The target is a DUF3349 domain-containing protein from Brevibacillus.

Target sequence: MSEKHASSLKSTYILLDKAFPNGIDERHYFSLLKVLYEHLSDRNLAEVISKVSGKAESIVLNDIYKVAANIVTCEEVPTVIEMLNFCGFSKWIEEE

Starting minibinder: QHSTEEIFLFLAEEIEKILEELSGDPELIEELIIIFKEAVKTGDKDGYKELLEFINIVQENLSPSDRIYFKRKMQPVLQEIQKKLQ

Every structure and binding outcome here comes from prediction, and none was measured.

## Candidate 1: E60R+I68L

With E60R+I68L, predicted binding fell sharply from the starting design, and no reliable pose emerged. Binder E60, on helix 3, had formed a salt bridge with target R43, while I68, on helix 4, lay against target E38. Arginine cannot keep that charge pairing, though neither mutation was tested alone.

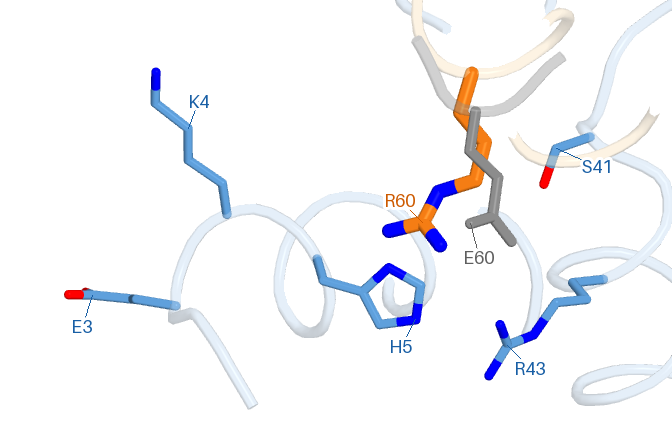
E60R near target S41 and R43, with the old side chain gray, the new one orange and target residues blue. Dashes in these pictures mark polar contacts in a single prediction; only those that persist from model to model count as bonds in the text.

## Candidate 2: K49Y+I55T+N56T

For the binder carrying K49Y+I55T+N56T, modelled association was strongly favored, making this the working design. On helix 3, T56 kept asparagine's packing against target R43 but traded a hydrogen bond to its backbone for one to target Y65. Binder L52's backbone also bonded to Y65. T55 only grazed the target, and Y49 made no lasting contact. Anchoring Y65 may have outweighed losing binder E53's salt bridge to R43.

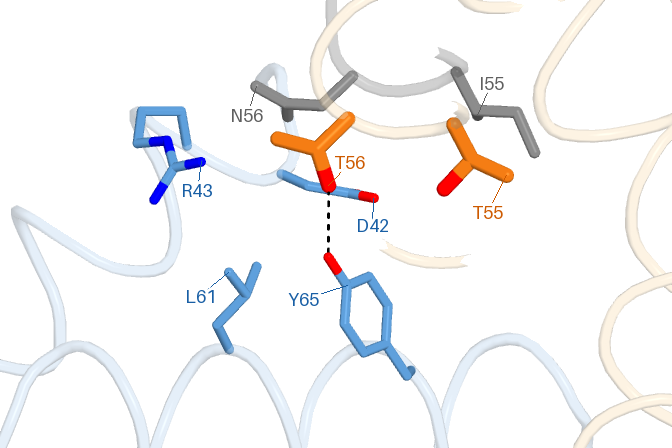
N56T and I55T with target D42, R43 and Y65.

## Candidate 3: S63L+K71M+Q75V

Once S63L+K71M+Q75V was introduced, the binder was predicted to be much weaker, with no dependable pose. Binder S63, in a loop, and Q75 had made little or no contact. K71, on helix 4, had bonded to the backbone of target Y37 and L40 and paired with target D42. Methionine lacks the charged amine for this, making it the likeliest cause.

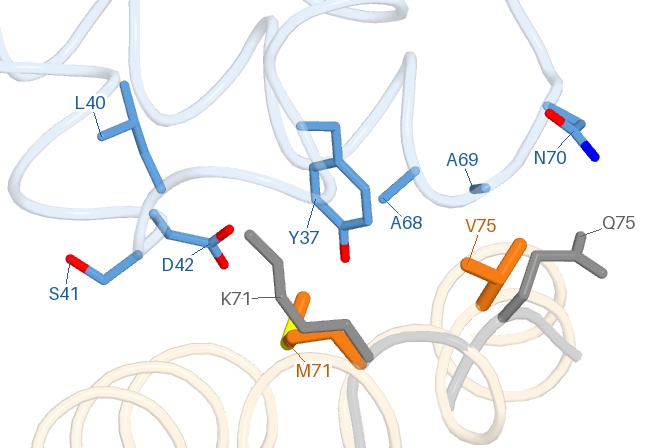
K71M and Q75V laid onto the earlier pose, near target Y37, D42 and A68.

## Candidate 4: L62A+K71M+Q79F

When L62A+K71M+Q79F entered the working design, computed binding weakened greatly, again without a trustworthy pose. Binder L62 had no stable target contact, and Q79 had rested on target A69. A second loss with different companions strengthened the suspicion against K71M.

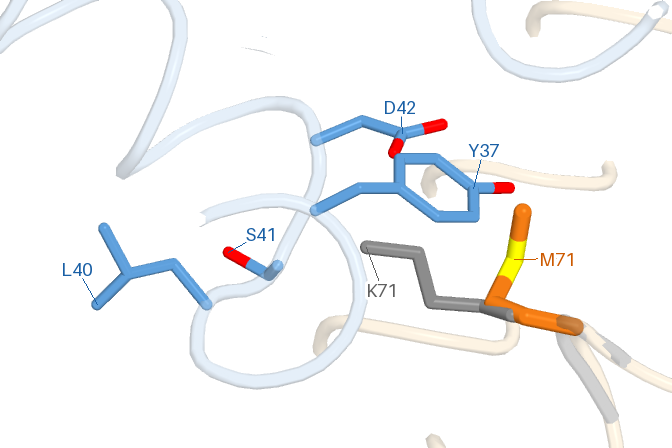
K71M on the earlier pose, beside target Y37, L40 and D42.

## Candidate 5: R72K+Q75Y+L78I

The predicted outcome for R72K+Q75Y+L78I was a large loss. Binder position 72 gave up its salt bridge with target E38 and touched target A68 instead. Y75 spread across target Y65, K66, A69 and I71, and position 78 moved from A69 to Y65. The pose shifted and helix 3 lost its hydrogen bonds to Y65, which the new packing apparently could not offset.

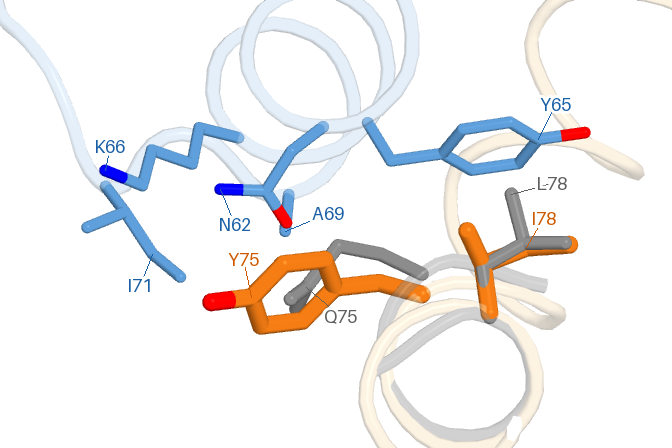
Q75Y and L78I near target Y65, K66 and A69, with the old binder laid onto the new pose.

## Candidate 6: E53Q+K83E

With E53Q+K83E, predicted binding went up, and both mutations were carried forward. Binder E53 had only brushed target Y65, whereas neutral Q53 settled against target L61, plausibly an easier neighbor without the charge. Position 83 stayed clear of the target. Binder Y49 and Q75 gained packing on target Y65 and Y37 respectively, while T56 switched its hydrogen bond back to the backbone of target R43.

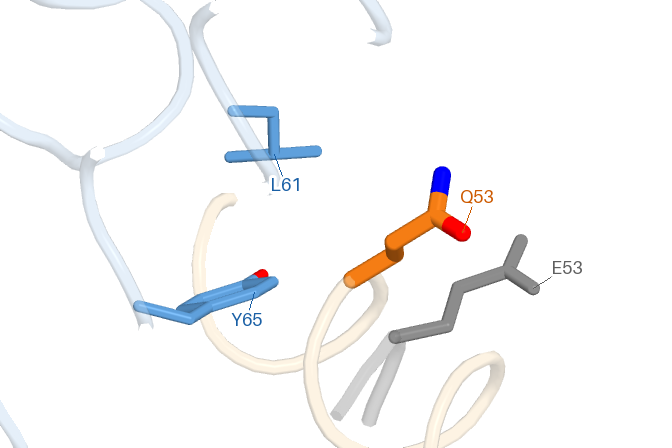
E53Q with target L61 and Y65.

## Candidate 7: Q59E+Q75K

For Q59E+Q75K, modelled association was strongly disfavored, and the pose became uncertain. Binder Q59 had hydrogen-bonded to target D42 and its backbone, and Q75 to target K34. Glutamate cannot donate hydrogen bonds as glutamine does, and both mutations risked placing like charges together.

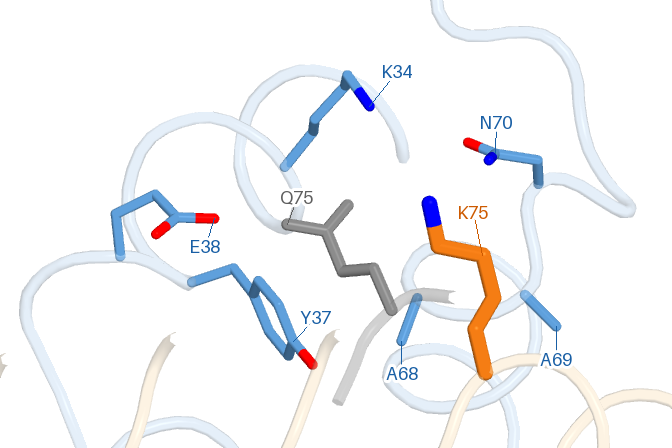
Q75K near target K34, Y37 and A68.

## Candidate 8: K71L+Q82L

K71L+Q82L made for a far weaker predicted binder, with no credible pose. Binder Q82 had lain against target I71, a reasonable neighbor for leucine. Suspicion therefore fell on K71L, which, like methionine, removed the amine serving target Y37, L40 and D42.

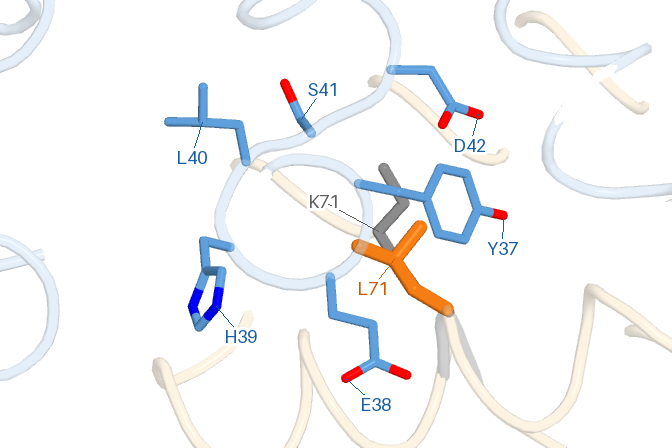
K71L on the earlier pose, near target Y37, L40 and D42.

## Candidate 9: E60L+L78F

Introducing E60L+L78F weakened computed binding markedly. Binder E60's hydrogen bond to target S41 gave way to a glancing leucine contact. F78 touched target A68 as well as A69, but helix 3 lost contacts with target R43, L61 and Y65. Added bulk on helix 4 seemingly did not repay a looser helix 3.

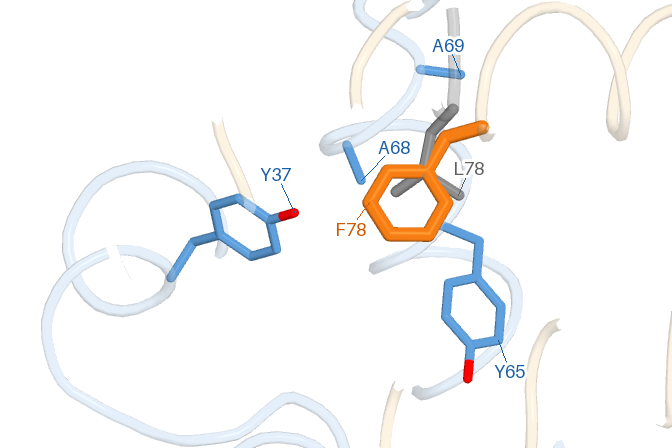
L78F among target Y65, A68 and A69.

## Candidate 10: L52F+T56K

The predicted result of L52F+T56K was a heavy loss, leaving no reliable pose. Binder L52 had leaned on target Y65, and T56 had packed against target R43 and bonded to its backbone. Larger side chains may have crowded this face, and lysine brought positive charge toward R43.

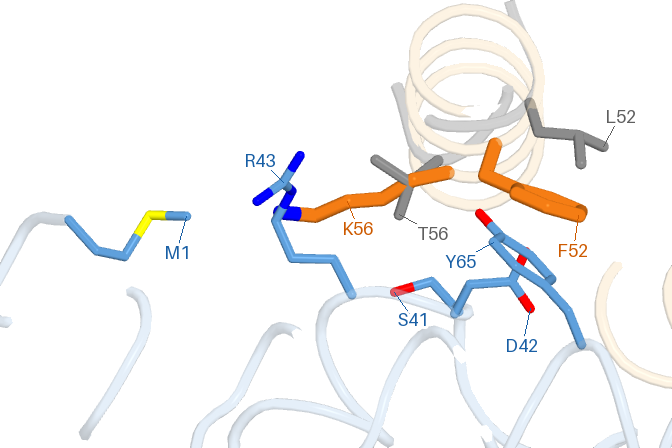
T56K and L52F on the earlier pose, near target R43 and Y65.

## Candidate 11: Y49M+Q59E

With Y49M+Q59E, predicted binding dropped steeply, and the binder could not be placed with confidence. Y49M removed an aromatic ring from against target Y65. Q59E again replaced a hydrogen-bond donor with an acid beside target D42, a likely mismatch.

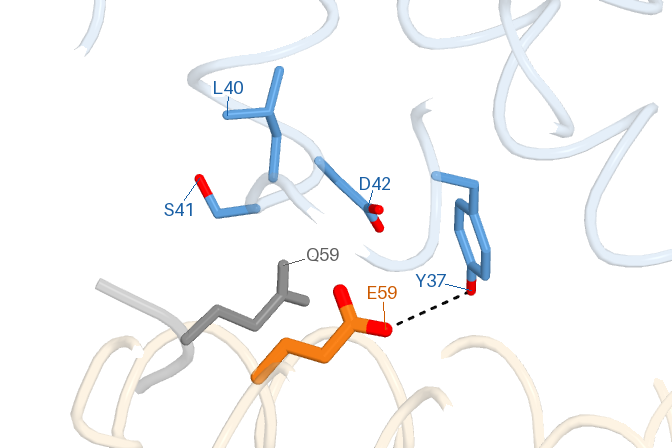
Q59E near target L40, S41 and D42.

## Candidate 12: Q53R+E60D+R67Y

For Q53R+E60D+R67Y, modelled association was much less favorable than for the working design, with no settled pose. Binder Q53 had touched target L61, E60 had bonded to target S41, and R67 had only skimmed the target around L40. Aspartate keeps the charge but shortens the reach; the contacts did not single out a cause.

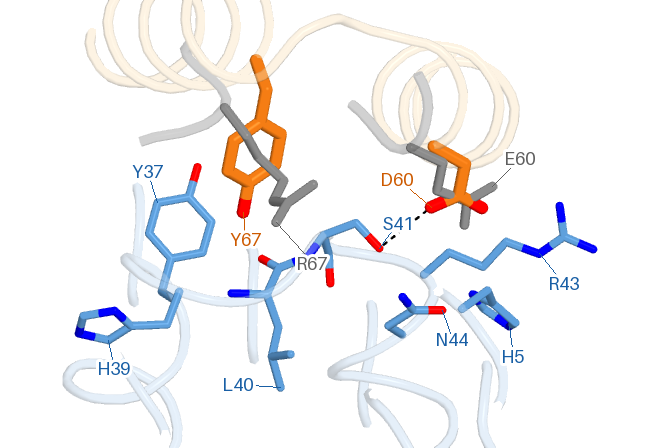
R67Y and E60D near target L40, S41 and R43.

## Candidate 13: E60F+I68E

Once E60F+I68E was introduced, the binder was expected to be far weaker and lacked a convincing pose. Phenylalanine could not keep binder E60's hydrogen bond to target S41. I68E put an acid where isoleucine had met target E38, inviting repulsion.

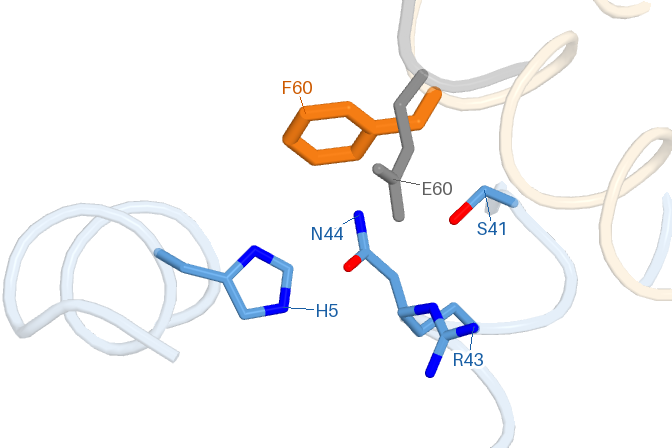
E60F on the earlier pose, near target S41 and R43.

## Candidate 14: Q53Y+Q59Y+Q75I

Adding Q53Y+Q59Y+Q75I severely weakened predicted binding and left the pose unresolved. These binder glutamines had met target L61, D42 and K34 respectively. Tyrosine may have fitted poorly in place of Q59, and isoleucine could not hydrogen-bond to K34.

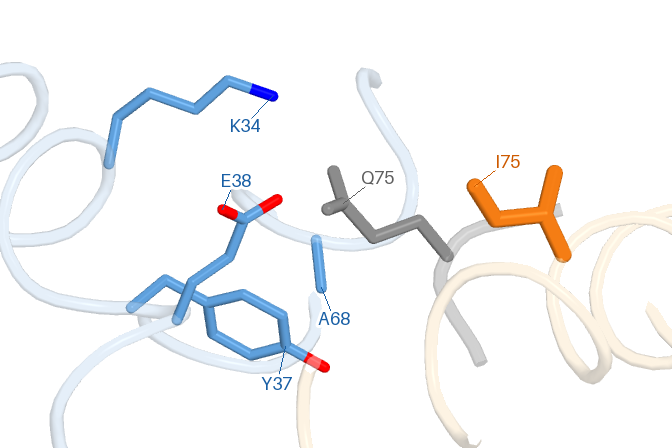
Q75I on the earlier pose, near target K34, Y37 and A68.

## Candidate 15: K71F+Q75D

The computed outcome for K71F+Q75D was a large loss. The binder adopted a different pose, with F71 against target Y65 and D75 salt-bridged to target K66. These pairings were chemically sensible but apparently poor substitutes for the original bonds to target K34, Y37, L40 and D42.

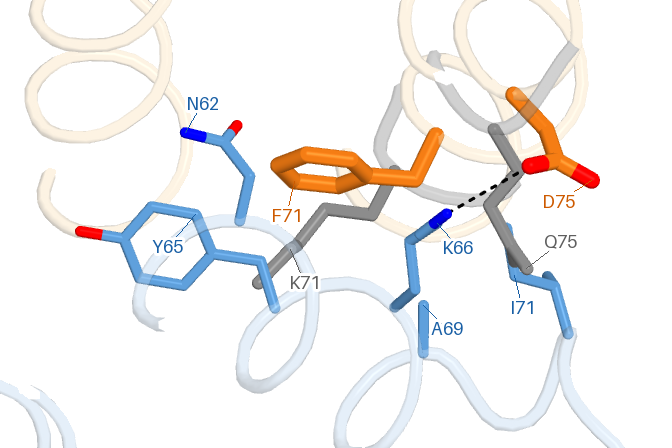
K71F and Q75D near target Y65 and K66, with the old binder laid onto the new pose.

## Candidate 16: L52G+R67Y

With L52G+R67Y, predicted binding rose sharply, and this became the working design. Where arginine had hardly engaged, binder Y67 packed against target E38 and L40 and hydrogen-bonded to the L40 backbone. G52 bonded through its own backbone to target Y65, which exchanged binder Y49 for Y48 and L51 as packing partners. Binder Q53 left target L61 to bond with R43.

Removing the leucine side chain probably let helix 3 sit closer, consistent with the loss involving L52F. R67Y had also appeared in candidate 12, so its value may depend on its companions.

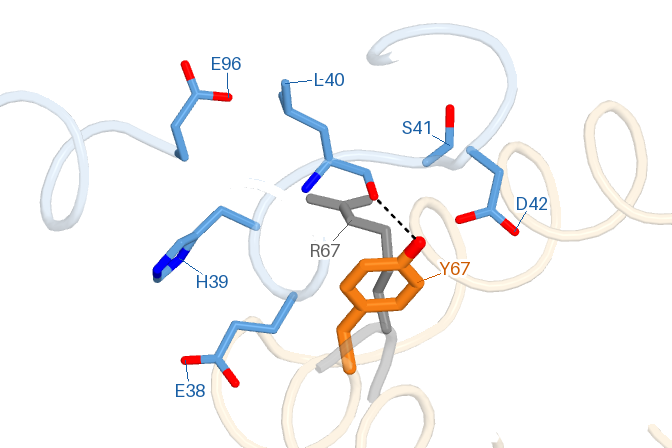
R67Y with target E38, H39 and L40.

## Candidate 17: Y48K+I68F

For Y48K+I68F, modelled association was strongly disfavored, with no dependable pose. Y48K removed the ring that had just come to rest on target Y65, while I68F added bulk against target E38. Either could have disrupted the fit.

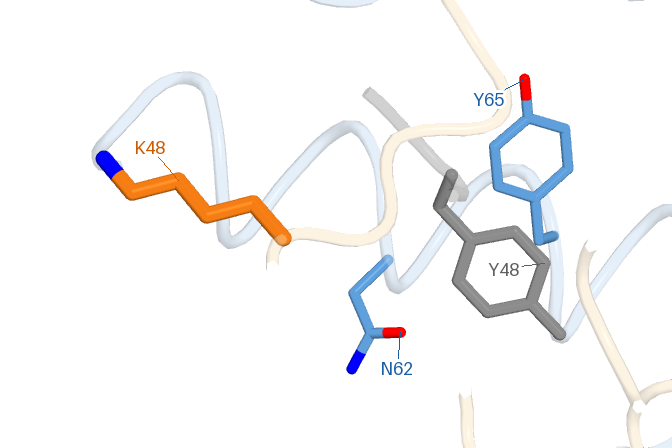
Y48K on the earlier pose, near target N62 and Y65.

## Candidate 18: Q59E+I68V+Q82N

Q59E+I68V+Q82N gave a much weaker predicted binder. Binder Q59 had bonded to the backbone of target H39 and S41, whereas E59 merely touched S41. V68 still met target E38, and the shorter N82 kept target I71 but lost A69. As with earlier Q59E candidates, the missing donor was the likeliest explanation.

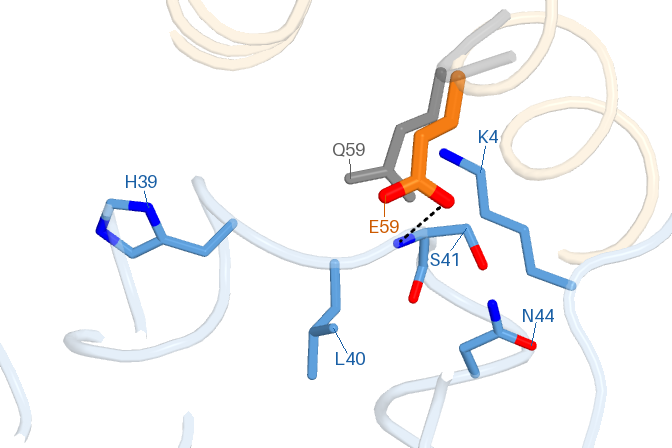
Q59E near target H39, L40 and S41.

## Candidate 19: K71W+L78W

When K71W+L78W was introduced, computed binding weakened greatly, and no reliable pose remained. Tryptophan could not reproduce binder K71's salt bridge to target D42, and may have been too large where L78 had fitted against target Y65 and A69.

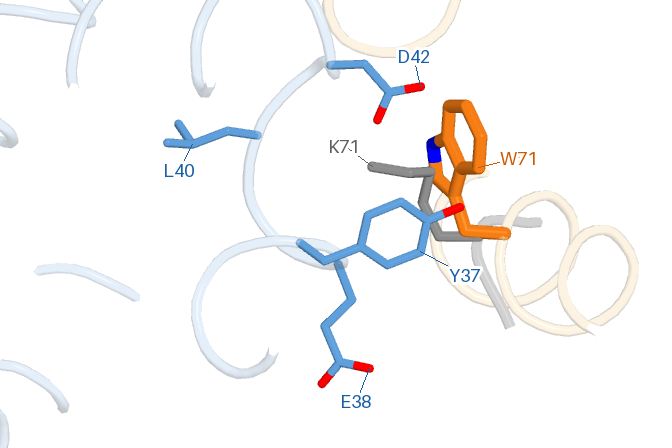
K71W on the earlier pose, near target Y37, L40 and D42.

## The final design

The best design was candidate 16, carrying K49Y+L52G+E53Q+I55T+N56T+R67Y+K83E. It was predicted to bind far better than the start, with a confidently modelled interface.

Final sequence: QHSTEEIFLFLAEEIEKILEELSGDPELIEELIIIFKEAVKTGDKDGYYELGQFTTIVQENLSPSDYIYFKRKMQPVLQEIQEKLQ

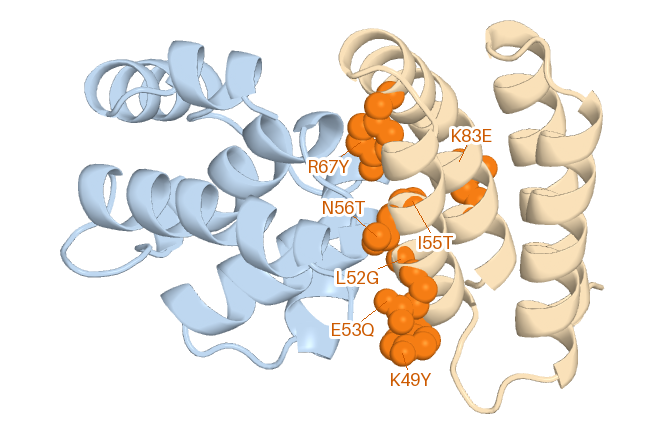
The whole final complex, with the target pale blue, the binder pale orange and side chains that differ from the start as orange spheres.

## What the target wants

The predictions favored precise polar contacts along target Y37 to R43. Binder position 71 suited lysine, pairing with D42 and bonding to the Y37 and L40 backbone, and position 59 suited glutamine as a hydrogen-bond donor. Every candidate replacing either lost ground. Binder Y67, Q53, T55 and T56 added further hydrogen bonds along this stretch.

Around target Y65, the models favored tiny G52, flanked by nonpolar packing from binder Y48, L51 and L78. On helix 4, they favored keeping R72 and I68 at target E38 and Q75 at target K34, with Q79 and Q82 resting on the patch around target A69 and I71.

The predictions argued against nonpolar residues at binder position 71, an acid at 59, added bulk at 52 or 78, and replacing E60 or Q75. Mutations were always tested in groups, so each single-position preference remains an inference.